A minibinder against a Buchnera deaminase

The starting design is a helical minibinder of 81 residues that sits on 2-iminobutanoate/2-iminopropanoate deaminase from Buchnera aphidicola, mainly through its first helix. Every structure and effect on binding described here comes from computation, not experiment.

Target: MKNIKSSNKEIKIYGPYAPYIKSGNLLYISGQIPIDNKNKFIPKNISEQTCLSLKNIKNILNINNLCMKHIIKTTIFTTKLEQLKEINLSYSNFFKKYTNLYPTRSCVGVLNLPKNVLIEIEVIASYK

Starting design: SSARERKAEVLSQLFDELGRDYDDVVAYARGKRDLSPAQRARARAKISSPKFRRLYREYRRLSREAGLPIQDDLDEIGHLL

The predicted pose of the binder on its target:
Amino acid sequence: MKNIKSSNKEIKIYGPYAPYIKSGNLLYISGQIPIDNKNKFIPKNISEQTCLSLKNIKNILNINNLCMKHIIKTTIFTTKLEQLKEINLSYSNFFKKYTNLYPTRSCVGVLNLPKNVLIEIEVIASYK
Amino acid sequence: SSARERKAEVLSQLFDELGRDYDDVVAYARGKRDLSPAQRARARAKISSPKFRRLYREYRRLSREAGLPIQDDLDEIGHLL
Repeated sequence: MKNIKSSNKEIKIYGPYAPYIKSGNLLYISGQIPIDNKNKFIPKNISEQTCLSLKNIKNILNINNLCMKHIIKTTIFTTKLEQLKEINLSYSNFFKKYTNLYPTRSCVGVLNLPKNVLIEIEVIASYK
Repeated sequence: SSARERKAEVLSQLFDELGRDYDDVVAYARGKRDLSPAQRARARAKISSPKFRRLYREYRRLSREAGLPIQDDLDEIGHLL
């Protein structure tokens, strides 16, 4: 697996997937788990995990000249679907800082996620 | 950090300054007629702030230095600055 993006400078790929790909007017961002990339910290509760996954997404959007308002679709994977209220509160508090309109969304329960996190969020964003 | 990374940091701050007013500020820059007087006043105040203007100049400078494009909505706003 090599750098599969355009000629822009990118850090090396850590696994058999790209962190993001531009295709046409769309930016596809790989699912973000709630790990702090500097110190590898993973918050324990799902509210903080939701916020950190969204922050990691925001950083990737900003690198690509976009912000949270440009997201058109989110997909939430969680091992704790019974905590959807906490997820929704953290999610809405994050998004309303940047937009009056939420993107389309799917939220599904899964058995396990990498590094035993409680949530993973992937997004599609649009330049138009 | 690289110019691309520095540009992204400045861009993050610009988007934070726009916040929930993003669409209203862009509509204001494009001369849209459907903004209320209050919406126009907030948009004008936002882009007139010294912090926003400083960040915008730095965003343009870093974009040129890195050979990277200006985001379309921010380019529209720039016509008022």

Along binder helix 1, R4 pairs with target E10, A8 rests on target N62 and I63, and F15 lies against target L66 and C67, while S12 and D16 both reach target K58. Binder R20, in the following loop, leans on target K96 and K97, and Y22 and D23 of helix 2 meet the target around K69. Binder L11, Y59, P69 and Q71 gather around target N65. Each mutant is built on and compared with the best design so far, the template.

1. For R4K, the model expects binding to hold, and the template stays. Lysine keeps the helix 1 salt bridge to target E10 and packs against that glutamate instead of target I63. Either long, positive side chain apparently serves.

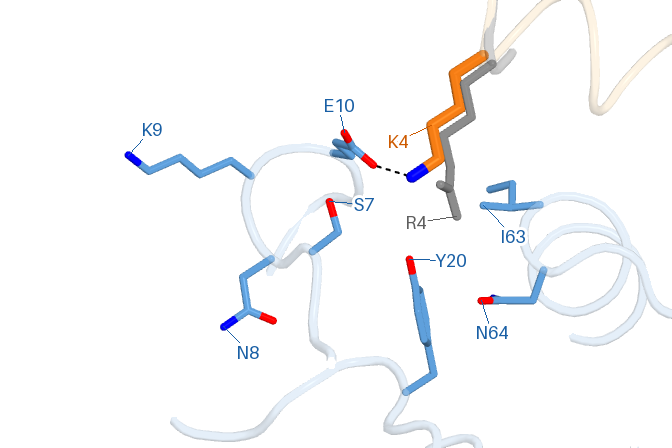
R4K beside target E10 and I63, with the old side chain gray, the new one orange and target residues blue. The close-ups each come from a single predicted structure, whose polar contacts are dashed; the text goes by what most predictions agree on, which may be fewer bonds.

2. The R4F mutant is predicted to bind far more weakly than the template. It has no reliable placement on the target. Phenylalanine cannot pair with target E10, so, given the lysine result, lost charge is a likely cause, though the ring's bulk may contribute.

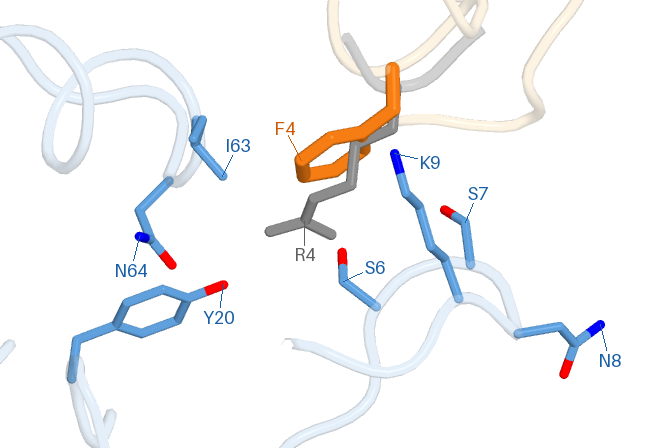
R4F with target Y20, I63 and N64.

3. With D16A, computed association is strongly disfavored relative to the template. This helix 1 aspartate forms a salt bridge with target K58 and a hydrogen bond with target Y98. A methyl group can do neither, and the model finds no convincing fit.

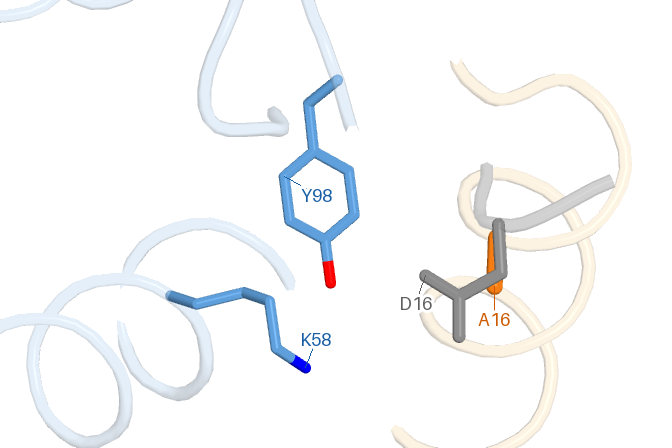
D16A with target K58 and Y98.

4. Y59K seems, in the model, to diminish affinity. The helix 4 tyrosine hydrogen-bonds to target N65, whereas lysine finds no lasting partner. Binder P69 and Q71 also lose their contacts with that asparagine, suggesting that the ring helps position their loop.

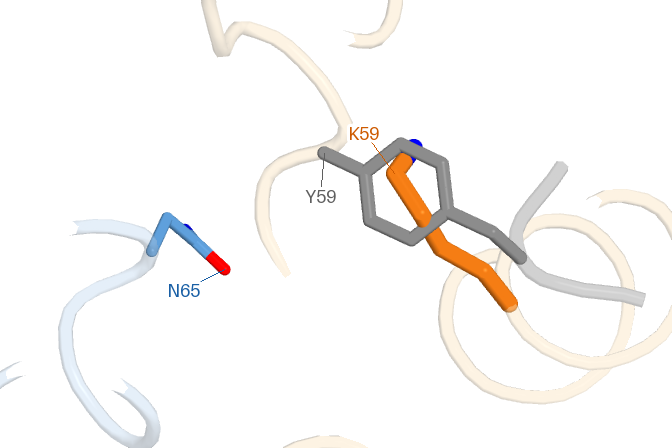
Y59K with target N65.

5. With D16S in place, predicted binding is much weaker than for the template, and the docking is uncertain. Serine can hydrogen-bond, but it is short and neutral. Together with alanine, it suggests that target K58 and Y98 call for a carboxylate's charge and reach.

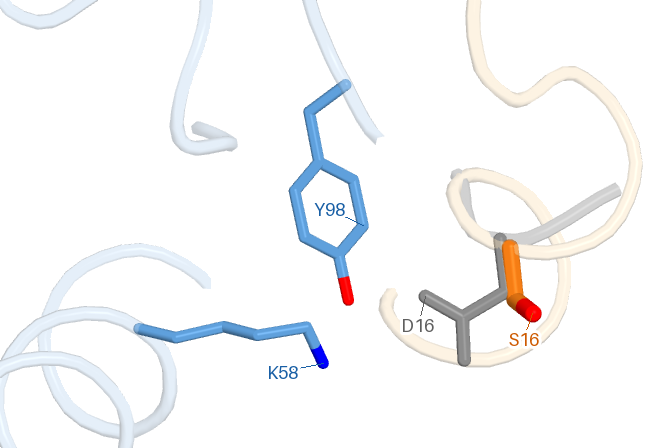
D16S laid onto the earlier design's pose, with target K58 and Y98.

6. Under A8G, the interface is expected to become weaker. Alanine nestles against target N62 and I63, while glycine only grazes N62. Binder S12 gains packing on that residue, but this probably cannot offset the missing methyl group and a more flexible helix 1.

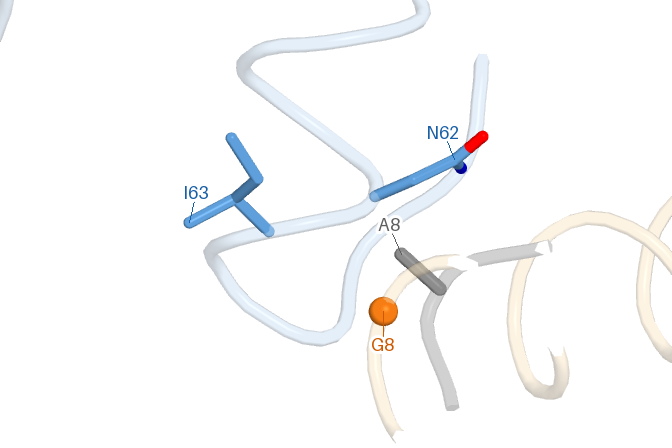
A8G with target N62 and I63.

7. For F15R with Q71D, the model expects binding to fall sharply, and it cannot place the mutant reliably. Arginine puts a charge where phenylalanine covers the nonpolar target L66 and C67. Aspartate shortens and charges a loop residue that packs on target N65 and hydrogen-bonds to target H70. Either replacement could be responsible.

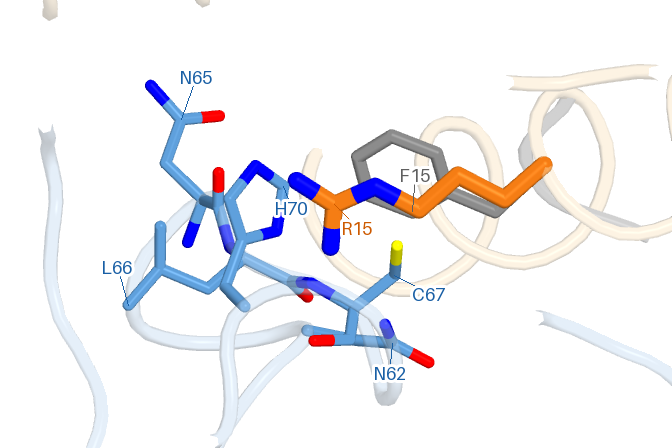
F15R laid onto the earlier design's pose, with target N65, L66, C67 and H70.

8. The K7T mutant is predicted to bind more weakly than the template, with an ill-defined position on the target. The lysine only brushes target N65, so contacts explain little. Threonine, branched close to the backbone, may suit helix 1 less well.

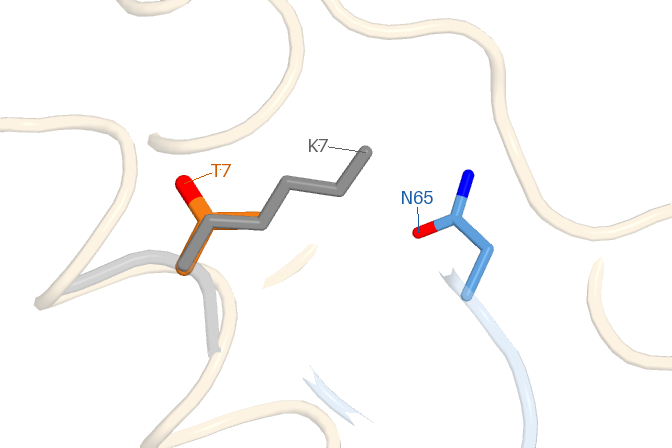
K7T with target N65.

9. For the binder carrying S12Q and R20T, modelled association is heavily disfavored, and no dependable complex emerges. Glutamine may be too long where serine hydrogen-bonds to target K58 and N62, and threonine too short to replace arginine along target K96 and K97. Their effects cannot be separated.

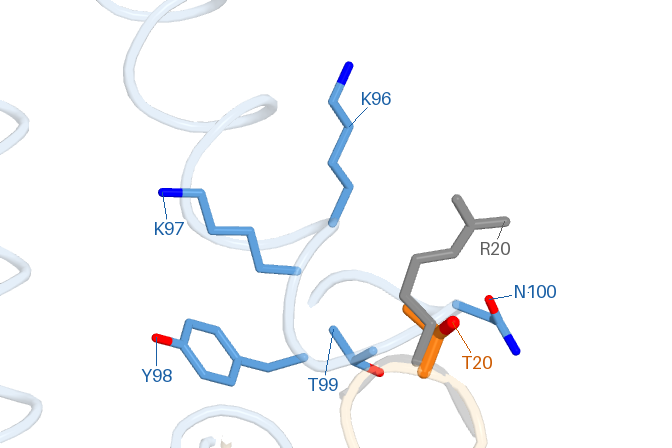
R20T with target K96 through N100.

10. R20L seems to diminish predicted affinity greatly, leaving the binding geometry unresolved. Leucine could in principle pack on the stems of target K96 and K97, as arginine does. The result suggests that this loop position also needs a polar tip.

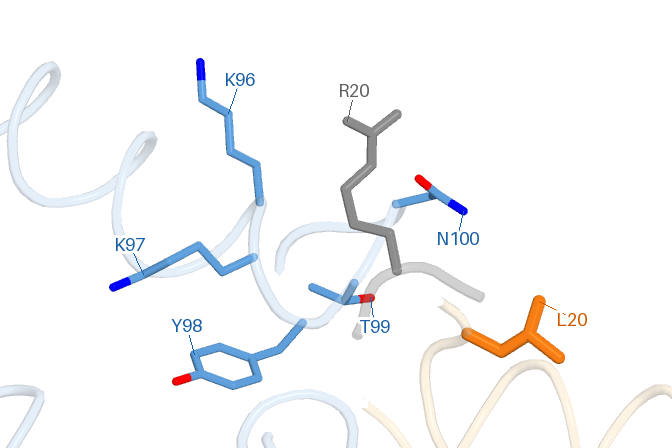
R20L laid onto the earlier design's pose, with target K96 through N100.

11. With A8N in place, computed binding is far weaker than for the template, and the model settles on no trustworthy arrangement. Asparagine is larger and more polar than alanine, and probably crowds the close approach of helix 1 to target N62 and I63.

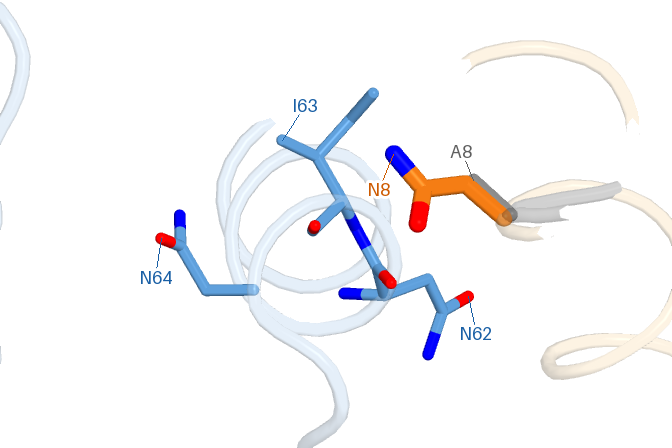
A8N laid onto the earlier design's pose, with target N62, I63 and N64.

12. Under D72P, the interface is expected to become stronger, and this mutant becomes the template. Neither residue keeps a contact with the target, so any explanation is indirect. Proline often suits the start of a helix, and here, in helix 5, it may steady the preceding loop that meets target N65.

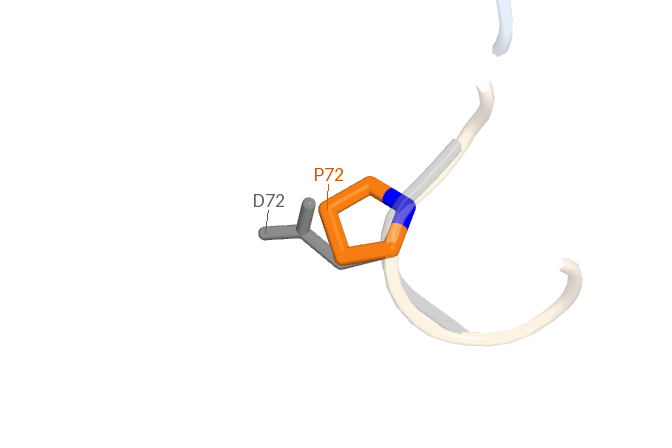
D72P, with no target residue close enough to be drawn.

13. For R20Q, the model expects binding to rise, and the replacement is carried forward. In the D72P template, arginine packs on target K96 and K97, makes a backbone hydrogen bond with K97 and hydrogen-bonds to target N100. Glutamine keeps the N100 bond and trades the rest for a hydrogen bond to the K96 backbone. A neutral amide plausibly avoids repulsion from the lysines while supplying the polarity leucine lacks.

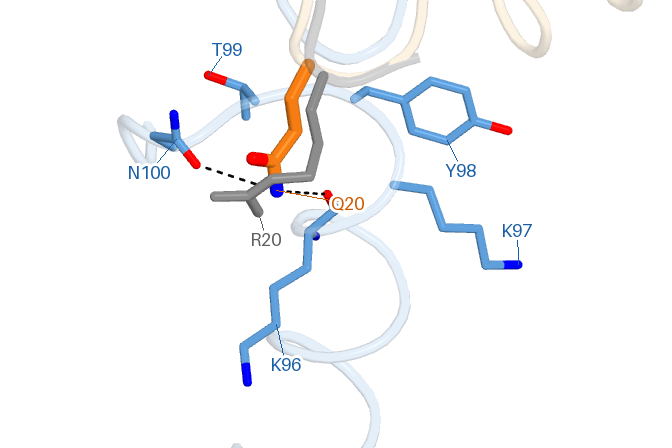
R20Q with target K96 through N100.

14. The mutant combining S12G and Q71N is predicted to bind more strongly, and both replacements enter the template. Glycine gives up serine's hydrogen bonds to target K58 and N62 and hardly reaches either. Asparagine exchanges glutamine's packing on target N65 for a hydrogen bond to its backbone. Binder K7 now hydrogen-bonds to target N65 while binder Y59 lets go, and binder D16 recovers a salt bridge to target K58 that the previous template lacks. The binder may be seating slightly differently, but neither replacement can be credited alone.

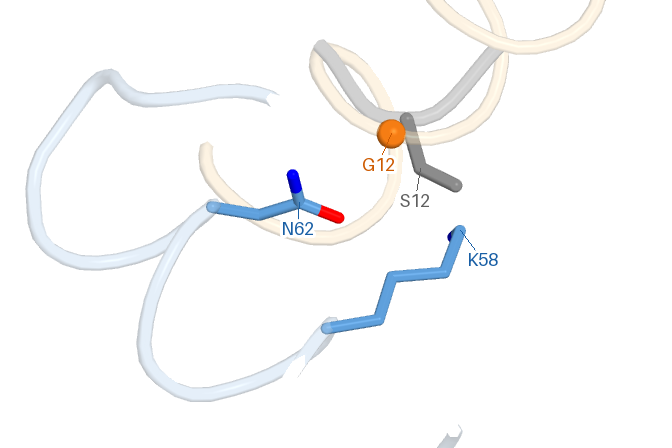
S12G with target K58 and N62.

15. For the binder carrying A8F, predicted association is strongly disfavored, with no credible docking. The ring probably cannot fit where alanine meets target N62 and I63. Since glycine and asparagine also lose ground, the space seems sized for a methyl group.

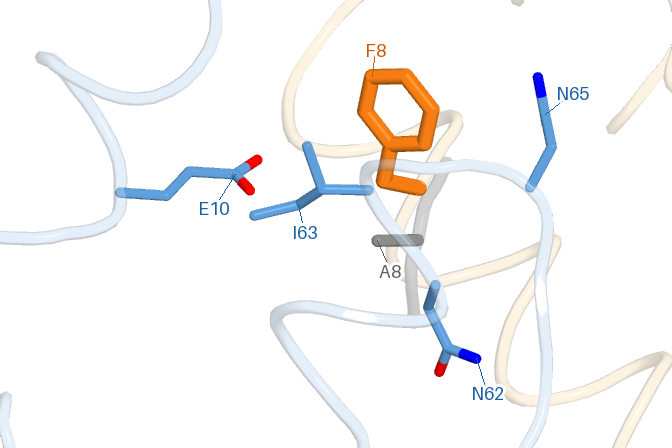
A8F with target E10, N62, I63 and N65.

16. R4F with L11W seems to cut modelled affinity severely, and the binder's placement becomes unreliable. Position 4 again loses its salt bridge to target E10, while tryptophan adds bulk where leucine rests on target N65. R4F alone is already very damaging in the starting design, so this says little about tryptophan.

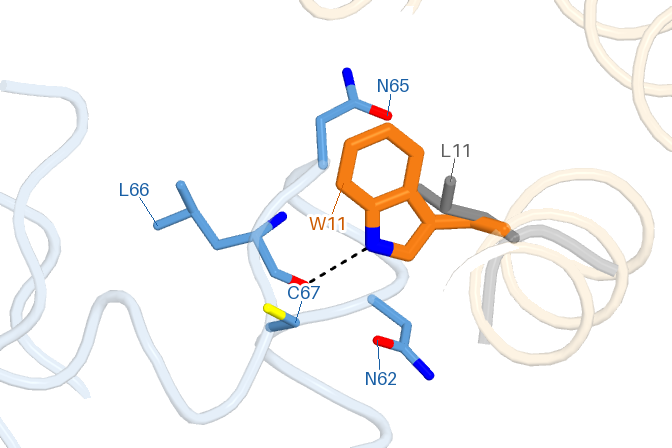
L11W with target N62, N65, L66 and C67.

17. With K7R in place, computed binding is stronger, and the mutant becomes the template. Arginine keeps lysine's hydrogen bond to target N65, and binder Y59 regains its own, although binder R4 slips off target I63. The longer side chain, with its broad guanidinium group, may engage the asparagine while leaving room for the tyrosine.

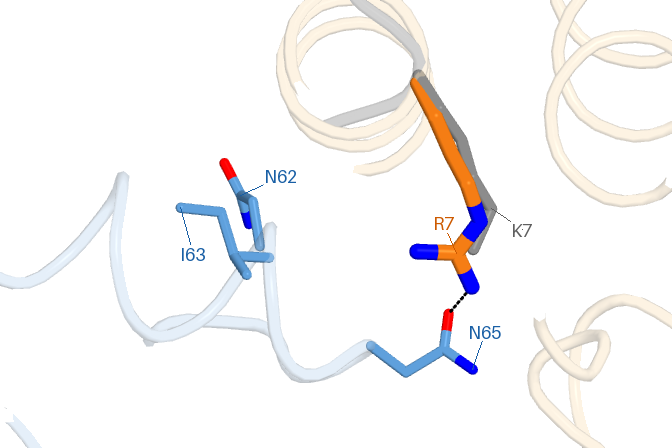
K7R with target N62, I63 and N65.

18. Under R7S with F15Y, the interface is expected to become much weaker, so the template stays. Serine loses arginine's hydrogen bond to target N65, and binder L11 comes away from target N62. Tyrosine preserves the packing on target L66 and C67 and adds a hydrogen bond to the target N65 backbone. Shortening position 7 is the likelier cause, recalling K7T, but tyrosine is not tested alone.

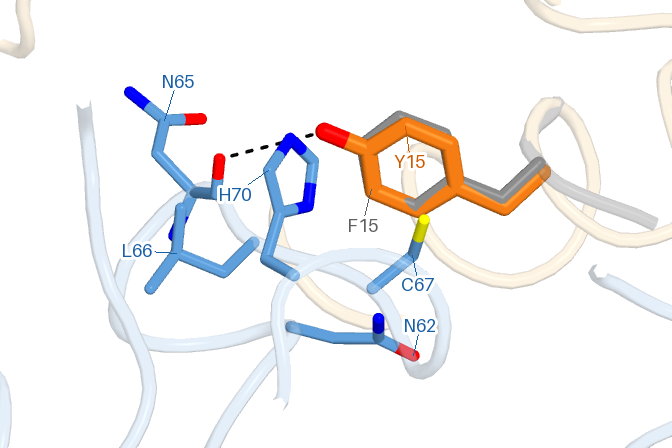
F15Y with target N62, N65, L66, C67 and H70.

The best design overall carries K7R, S12G, R20Q, Q71N and D72P. It is predicted to bind far more strongly than the starting design, and its interface is modelled with confidence.

Final design: SSARERRAEVLGQLFDELGQDYDDVVAYARGKRDLSPAQRARARAKISSPKFRRLYREYRRLSREAGLPINPDLDEIGHLL

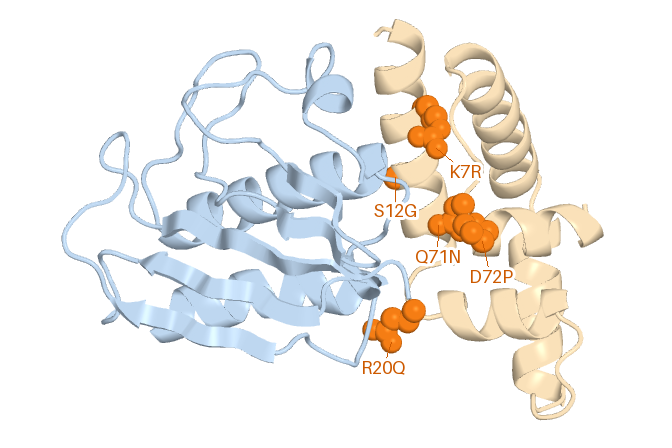
The whole final complex, with the target pale blue, the binder pale orange and side chains that differ from the start as orange spheres.

The predictions favor a binder whose first helix carries complementary charges: arginine or lysine at position 4 for target E10, and aspartate at 16 for target K58 and Y98. Between them, position 8 wants alanine against target N62 and I63. Binder L11 and F15 supply packing, and Y22 and D23 stay against target K69, though none of these is tested alone.

Target N65 is the hub, best served by arginine at binder position 7, tyrosine at 59 and the loop bearing P69 and N71, followed by proline at 72. Glycine at 12 and asparagine at 71 are supported only as a pair. Near target K96 and K97, position 20 favors the neutral, polar glutamine. The things to avoid are an aromatic ring at 4, short side chains at 7, anything larger or smaller than alanine at 8, small neutral residues at 16, leucine at 20 and lysine at 59.